# Minibinder variants against replication factor A protein 3

The target is replication factor A protein 3 from Eurotiomycetes.

Target sequence: MSTYPSQETPDTQKCPSKPPRILPSHLHAFHPSSASSNTVRILGTVTALHGSTGTLTCGNNGDVTLILKSDARLQVGKLVEVVGKVADLEGGQGYGLRVLGSTEWGDPADCDYKIYENVVNATHKFKTIFYE

Starting binder sequence: MSFIEFIDEIKDKTDSKEIKEFLQIMKDILLMYLTPEEDEITFKPVKNGEKVSIIFVILYKLLMIVYNKVN

Backbone model:
């Protein structure tokens, strides 16, 4: 297993093992039509669950619609980091996230989302360090 | 070692302007938001009952990515 991002072999590509952390405003850049990889990580609070869909509220950065499998185990009110694939929402309602997994981080009151968004924005300002 | 000290150490090991700029932005964020207790990187046993915020876990992981690129 390689933990380094070095890819000096010609034209051989592997799926990235480290999905980028993004904010809702970045979703369009990771749609399959726009990027070679559409798997991302988003941190937020689960604010609603309705059958096979949920809502992830990302501080003051808006909400992300989650597309859930039948065995999803999210809890409303919990801060979670979701790994998923960017996908179109039905009816042309923009983009959502098809959830592949999640990590619960407890009470959202213990997380200053403004610090998090500044850190994430910095990683995208310097994509060549982290994502390319 | 503190996060600030670690950032300065990495900055001294590279000639990359891009990496230095990223590290300065991280330092500015930390100086704005950290208390002295939160500026400790070590994952030695913390005081009983204290939680490590996801933000600091993420900061450490990002700094290690940069550290590995310059070493």

Every binding outcome is predicted from a computed structure of the interface; nothing is measured.

## Round 1

Changing binder valine 57 to threonine and lysine 69 to methionine leaves the ranking about the same. Both helix 4 positions keep their partners, target Trp105 and Ile129 respectively, suggesting that these contacts tolerate a change in polarity. The starting design remains the reference, on which the next edits are made.

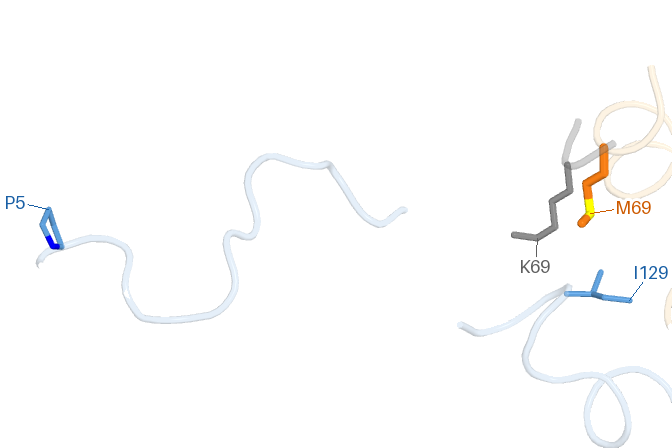
Lysine 69 to methionine, with the old side chain gray, the new one orange, and target Pro5 and Ile129 blue. The close-ups each come from a single predicted structure, whose polar contacts are dashed; the description keeps to bonds found in a majority of the models.

## Round 2

Editing isoleucine 29 to phenylalanine, isoleucine 55 to tyrosine and leucine 59 to phenylalanine ranks lower than the reference. On helix 2, Phe29 reaches target Val119 as well as Asn118. On helix 4, Tyr55 hydrogen-bonds to the backbone of target Asp112 but leaves Cys111, while Phe59 stays against target Val119. The added rings may crowd the target helix, though no single edit can be blamed.

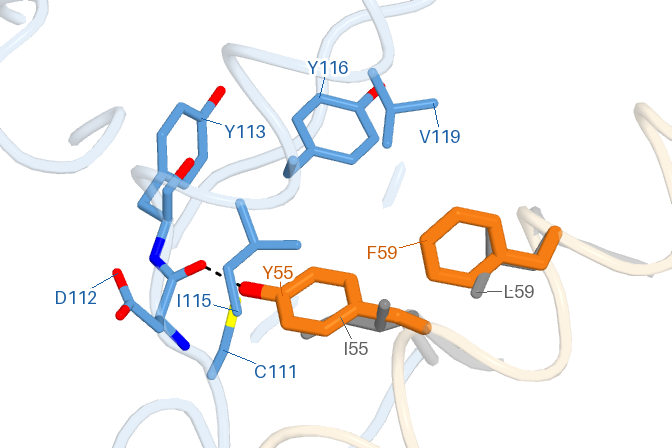
Isoleucine 55 to tyrosine and leucine 59 to phenylalanine near target Asp112, Ile115 and Val119, with the old binder overlaid on the new pose.

## Round 3

Glutamate 18 to aspartate with lysine 61 to glutamate is favored by the calculation. On helix 4, Lys61 has no stable partner, whereas Glu61 forms salt bridges with target Arg21 and Arg41. The shorter Asp18 on helix 2 keeps target Phe126 but loses Ile129 and the hydrogen bond to Thr128. Charge pairing is the likelier explanation, although it is not tested alone. Both edits enter the reference.

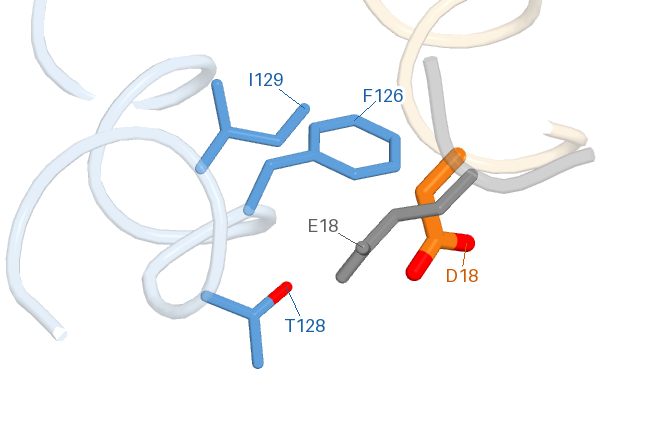
Glutamate 18 to aspartate beside target Phe126, Thr128 and Ile129.

## Round 4

Isoleucine 55 to leucine and isoleucine 58 to valine together rank level with the reference and are not kept. Leu55 retains target Ile115 and Tyr116 while losing Cys111, and Val58 still meets target Arg21 and Tyr116. This stretch of helix 4 appears to accept modest aliphatic exchanges.

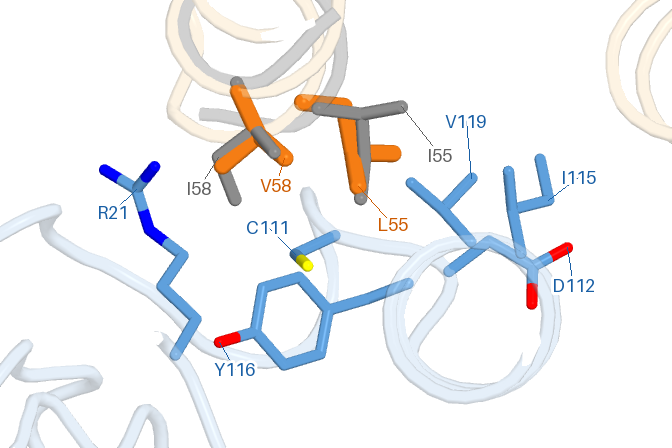
Isoleucine 55 to leucine and isoleucine 58 to valine, with target Arg21, Cys111, Ile115 and Tyr116.

## Round 5

With glutamate 21 changed to leucine and isoleucine 58 to tryptophan, the design is less likely to bind, by the model. Leu21 on helix 2 keeps target Phe126 but cannot form the salt bridge to Lys125. Trp58 extends its contacts to target Leu43 and Cys111. The lost charge or the bulky indole may outweigh that extra contact.

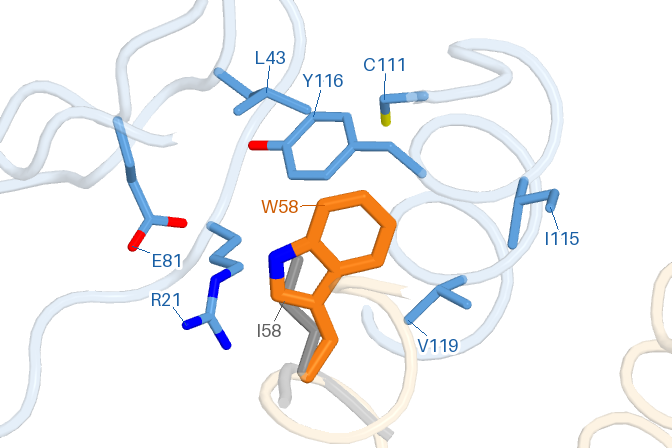
Isoleucine 58 to tryptophan among target Arg21, Leu43, Cys111 and Tyr116.

## Round 6

The combination of phenylalanine 22 to histidine, isoleucine 29 to methionine and isoleucine 55 to tyrosine ranks far lower. The binder cannot be placed reliably, so its new contacts are unknown. In the reference, Phe22 on helix 2 lies among target Ala122, Thr123, Phe126 and Phe130. A polar histidine plausibly suits this largely nonpolar patch poorly, but the other edits may contribute.

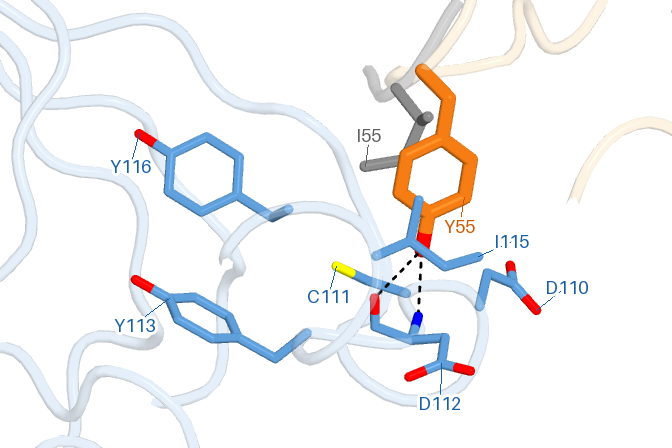
Isoleucine 55 to tyrosine, with target Cys111, Ile115 and Tyr116.

## Round 7

Changing isoleucine 58 to threonine and leucine 59 to isoleucine ranks higher, and both helix 4 edits are carried forward. Thr58 keeps target Arg21 but loses Tyr116, while Ile59 meets target Val119 as leucine does. A small polar residue may sit more comfortably beside the arginine, but the contacts do not explain the gain.

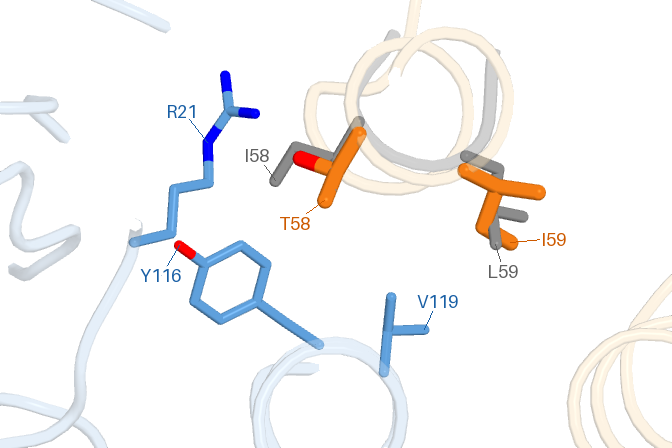
Isoleucine 58 to threonine and leucine 59 to isoleucine near target Arg21, Tyr116 and Val119.

## Round 8

Phenylalanine 22 to arginine with leucine 62 to tyrosine is strongly disfavored by the calculation. No dependable arrangement of the complex emerges. In the reference, binder Phe22 and Leu62 converge on target Phe130 from helices 2 and 4, so adding a charge and a larger ring probably disrupts a shared hydrophobic cluster.

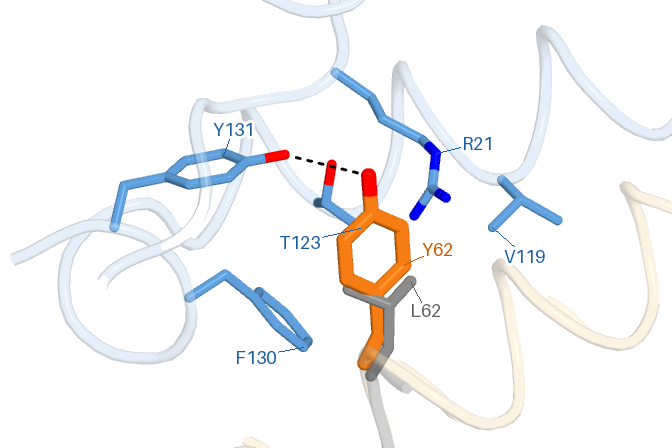
Leucine 62 to tyrosine, with target Val119, Thr123 and Phe130.

## Round 9

Editing phenylalanine 6 to leucine and threonine 42 to valine makes no clear difference, and the reference stands. These positions, on helices 1 and 3, have no persistent target contact before or after, which fits the result.

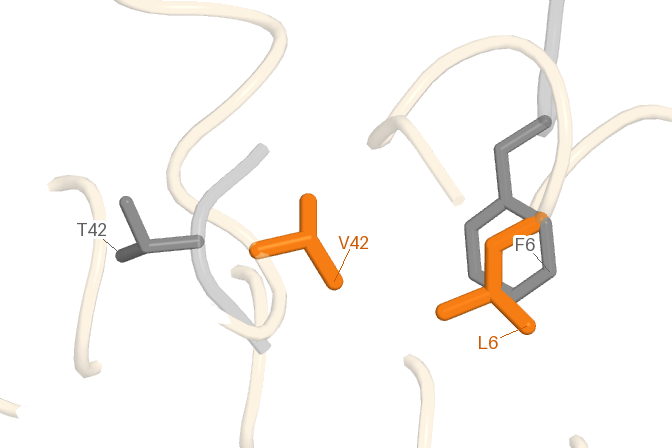
Phenylalanine 6 to leucine and threonine 42 to valine, with no target residue near enough to draw.

## Round 10

Glutamate 21 to valine, isoleucine 25 to tryptophan and valine 57 to tyrosine jointly rank about even with the reference and are set aside. On helix 2, Trp25 keeps target Phe126, adds Ala122 and Lys125, and hydrogen-bonds to Asn118. Val21 gives up the salt bridge to target Lys125, and Tyr57 remains on target Trp105. The gains and losses may cancel.

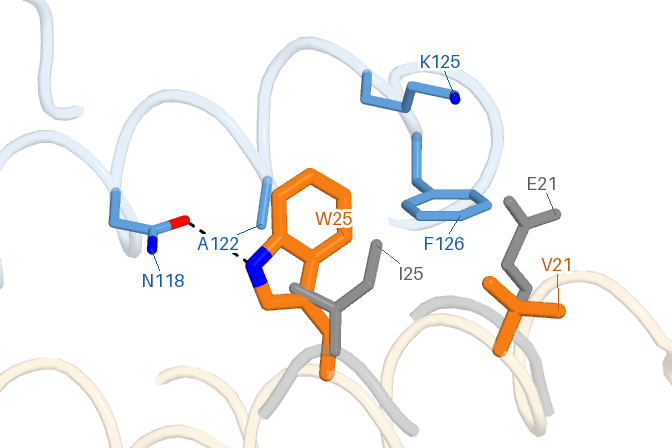
Isoleucine 25 to tryptophan and glutamate 21 to valine beside target Asn118, Ala122, Lys125 and Phe126.

## Round 11

A variant changing isoleucine 54 to methionine, glutamate 61 to aspartate and leucine 62 to threonine, all on helix 4, ranks lower. Glu61 in the reference forms salt bridges with target Lys18, Arg21 and Arg41, whereas the shorter Asp61 only grazes the first two. Met54 keeps target Trp105 but loses Leu43, and Thr62 trades target Thr123 for Val119. Poorer charge pairing and poorer hydrophobic packing could both contribute.

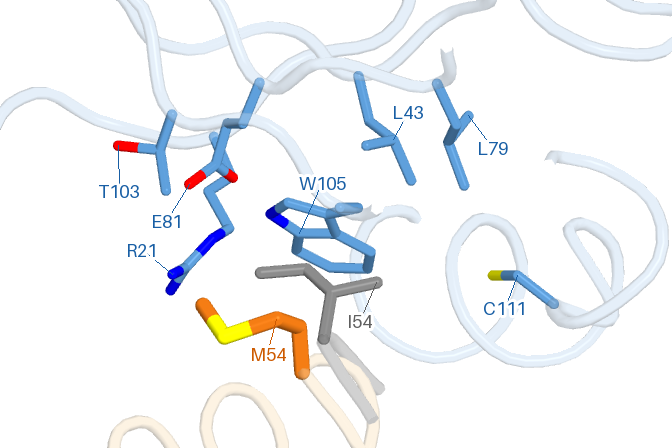
Isoleucine 54 to methionine near target Leu43 and Trp105.

## Round 12

Changing phenylalanine 22 to valine, isoleucine 55 to tyrosine and glutamate 61 to aspartate makes binding far less likely, by the model. Val22 loses target Ala122, and Tyr55 loses target Cys111. Asp61 here bridges to target Arg21 and Arg41, but not Lys18. Valine may underfill the space left by phenylalanine, although the other two edits also appear in earlier low-ranking variants.

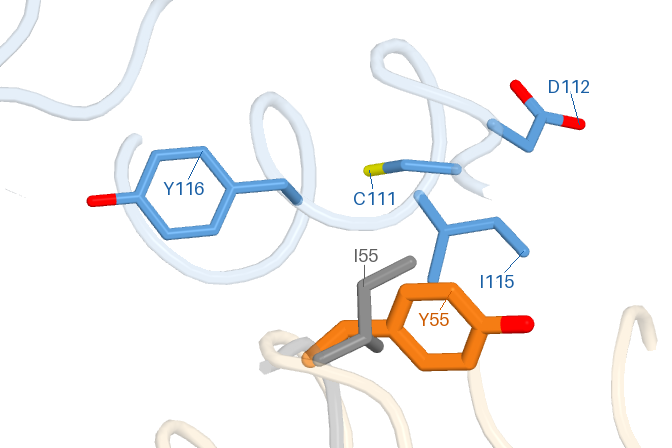
Isoleucine 55 to tyrosine beside target Cys111, Asp112, Ile115 and Tyr116.

## Round 13

Tyrosine 33 to methionine, proline 45 to lysine and leucine 62 to valine together rank far higher, and all join the reference. Met33 on helix 2 keeps target Ile115, Val62 keeps target Thr123 and Phe130, and position 45 on helix 3 remains without a lasting partner. Elsewhere, binder Phe22 gains target Thr123 and binder Thr58 gains target Tyr116. These small shifts do not readily explain so large a gain. Removing proline might stabilize helix 3, but that edit is not isolated.

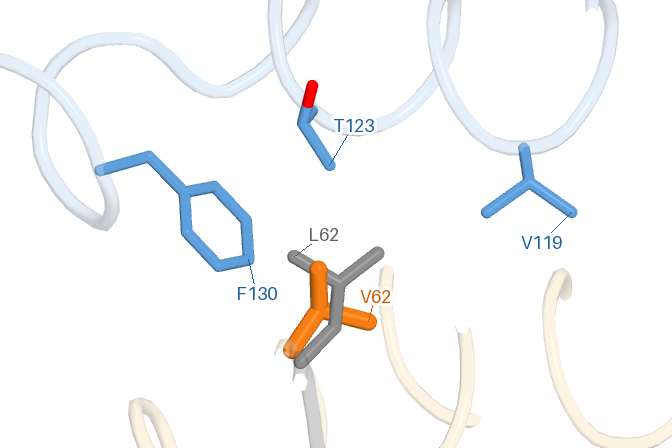
Leucine 62 to valine, with target Val119, Thr123 and Phe130.

## Round 14

Editing aspartate 8 to lysine, leucine 31 to glycine and valine 62 to leucine leaves the ranking essentially unchanged, so the reference stays. Positions 8 and 31, on helices 1 and 2, hold no stable target contact in either form. Leu62 meets target Thr123 and Phe130 just as valine does, suggesting that valine is not the main source of the preceding gain.

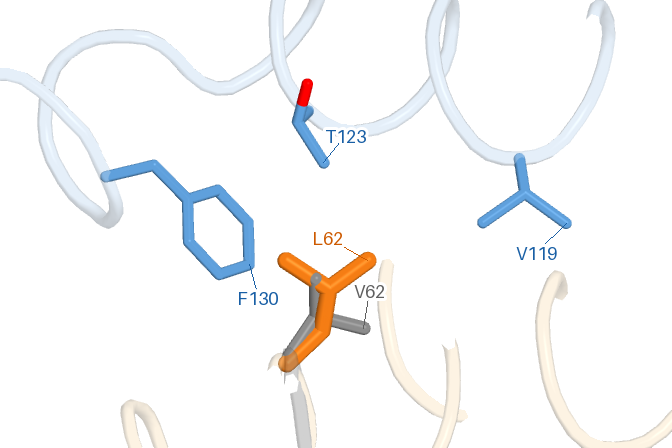
Valine 62 to leucine near target Val119, Thr123 and Phe130.

## Round 15

Isoleucine 54 to valine with glutamate 61 to arginine is disfavored by the calculation. Val54 retains target Leu43 and Trp105 and adds Cys111. Arg61 loses the salt bridges and brings a positive charge close to target Arg21 and Arg41, making the charge reversal the more plausible cause.

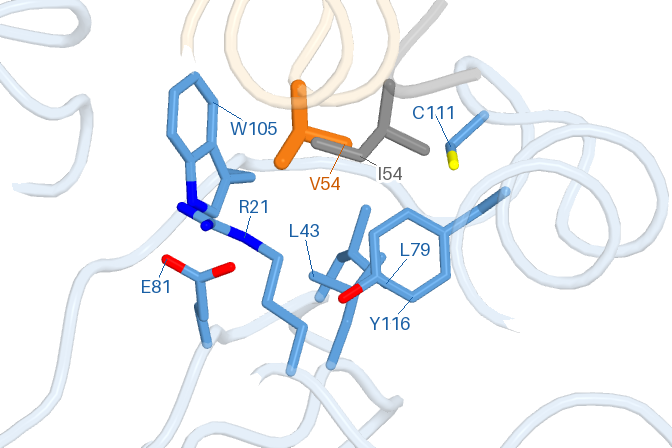
Isoleucine 54 to valine among target Leu43, Trp105 and Cys111.

## Round 16

With aspartate 18 changed to leucine, methionine 26 to isoleucine and isoleucine 65 to valine, the design ranks alongside the reference and is not adopted. Leu18 touches target Ile129 in addition to Phe126, while position 26, also on helix 2, nearly loses target Val119. Val65 on helix 4 preserves the contact with target Phe130. These small packing changes may offset one another.

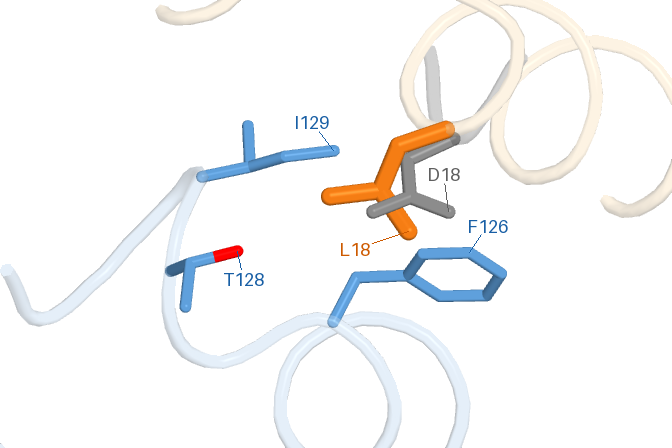
Aspartate 18 to leucine beside target Phe126, Thr128 and Ile129.

## Round 17

The set of glutamate 21 to valine, glutamate 61 to methionine and valine 62 to tyrosine ranks lower. Val21 and Met61 still touch target Phe126 and Arg21 respectively, but the salt bridges of both glutamates disappear. Tyr62 adds target Val119 and a hydrogen bond to Tyr131. Those additions apparently fail to offset the lost charges, and the ring's bulk may carry its own cost.

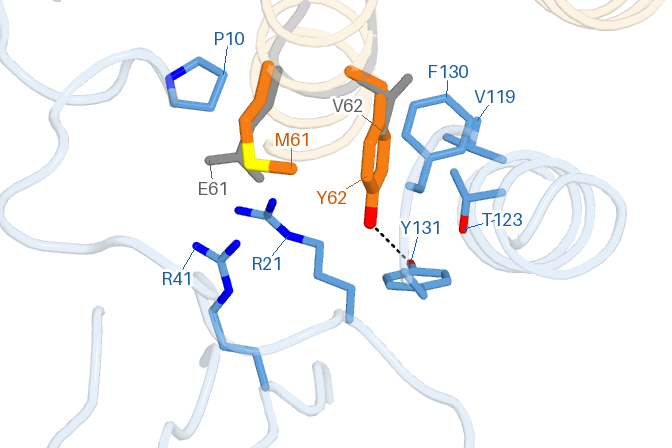
Valine 62 to tyrosine and glutamate 61 to methionine, with target Arg21, Arg41, Phe130 and Tyr131.

## Round 18

Changing methionine 33 to glutamine and lysine 69 to histidine has little effect on the ranking, and neither is retained. Gln33 still rests against target Ile115, so methionine itself seems unnecessary. His69 loses a hydrogen bond to the backbone of target Ile129 and only brushes that residue, implying a minor role for this contact.

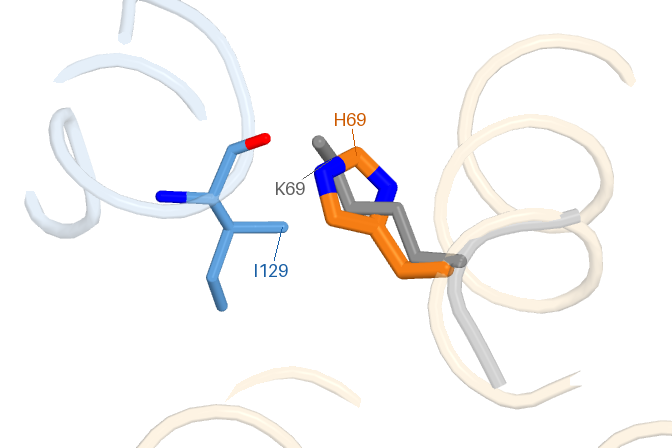
Lysine 69 to histidine next to target Ile129.

## Round 19

Serine 53 to asparagine with valine 62 to leucine is neither favored nor disfavored, and the reference holds. In a binder loop, Asn53 exchanges a glancing contact with target Trp105 for a hydrogen bond to the backbone of target Asp110. Leu62 again keeps target Thr123 and Phe130, consistent with leucine and valine serving similarly here.

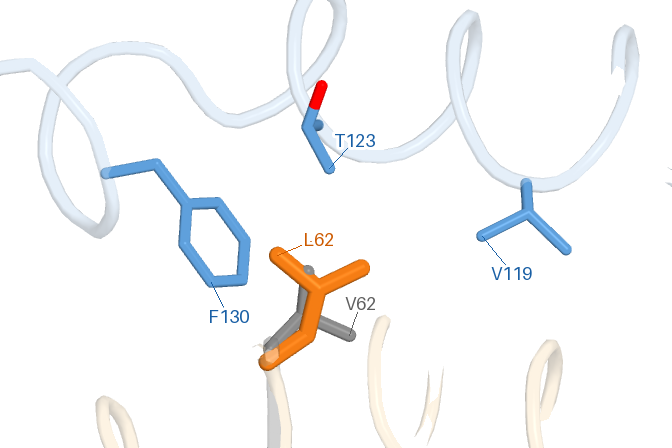
Valine 62 to leucine beside target Val119, Thr123 and Phe130.

## Final design and target preferences

The best design comes from round 13 and ranks far higher than the start. It carries Asp18, Met33, Lys45, Thr58, Ile59, Glu61 and Val62.

Final binder sequence: MSFIEFIDEIKDKTDSKDIKEFLQIMKDILLMMLTPEEDEITFKKVKNGEKVSIIFVTIYEVLMIVYNKVN

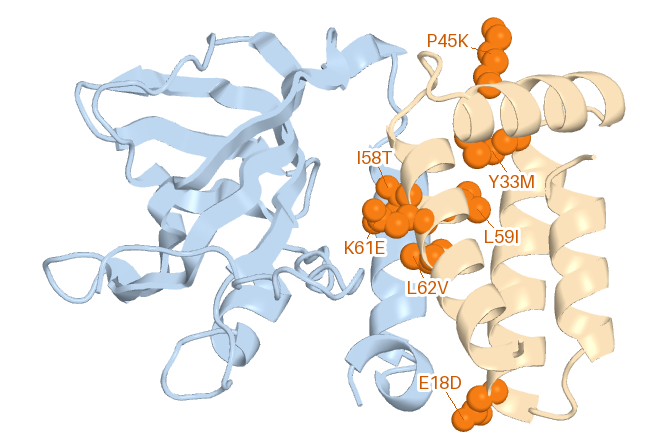
The final complex, with the target pale blue, the binder pale orange and side chains that differ from the start as orange spheres.

The predictions favor a largely hydrophobic face on binder helices 2 and 4, laid against the target surface from Ile115 to Phe130. Phenylalanine appears preferred at binder position 22, since every variant replacing it ranks far lower, though always with other edits. Valine or leucine suits position 62, against target Thr123 and Phe130. At position 61 the predictions favor glutamate, whose charge and reach match target Lys18, Arg21 and Arg41; variants with aspartate, methionine or arginine there all rank lower.

Around these binder positions, the calculation favors moderate side chains: isoleucine at 54 against target Leu43 and Trp105, isoleucine or leucine at 55, and threonine at 58 paired with isoleucine at 59. Positions 18, 57 and 69 appear tolerant. Tyrosine at 55 or 62, tryptophan at 58 and phenylalanine at 29 or 59 occur only in disfavored combinations, so the predictions argue for avoiding them even where they add contacts.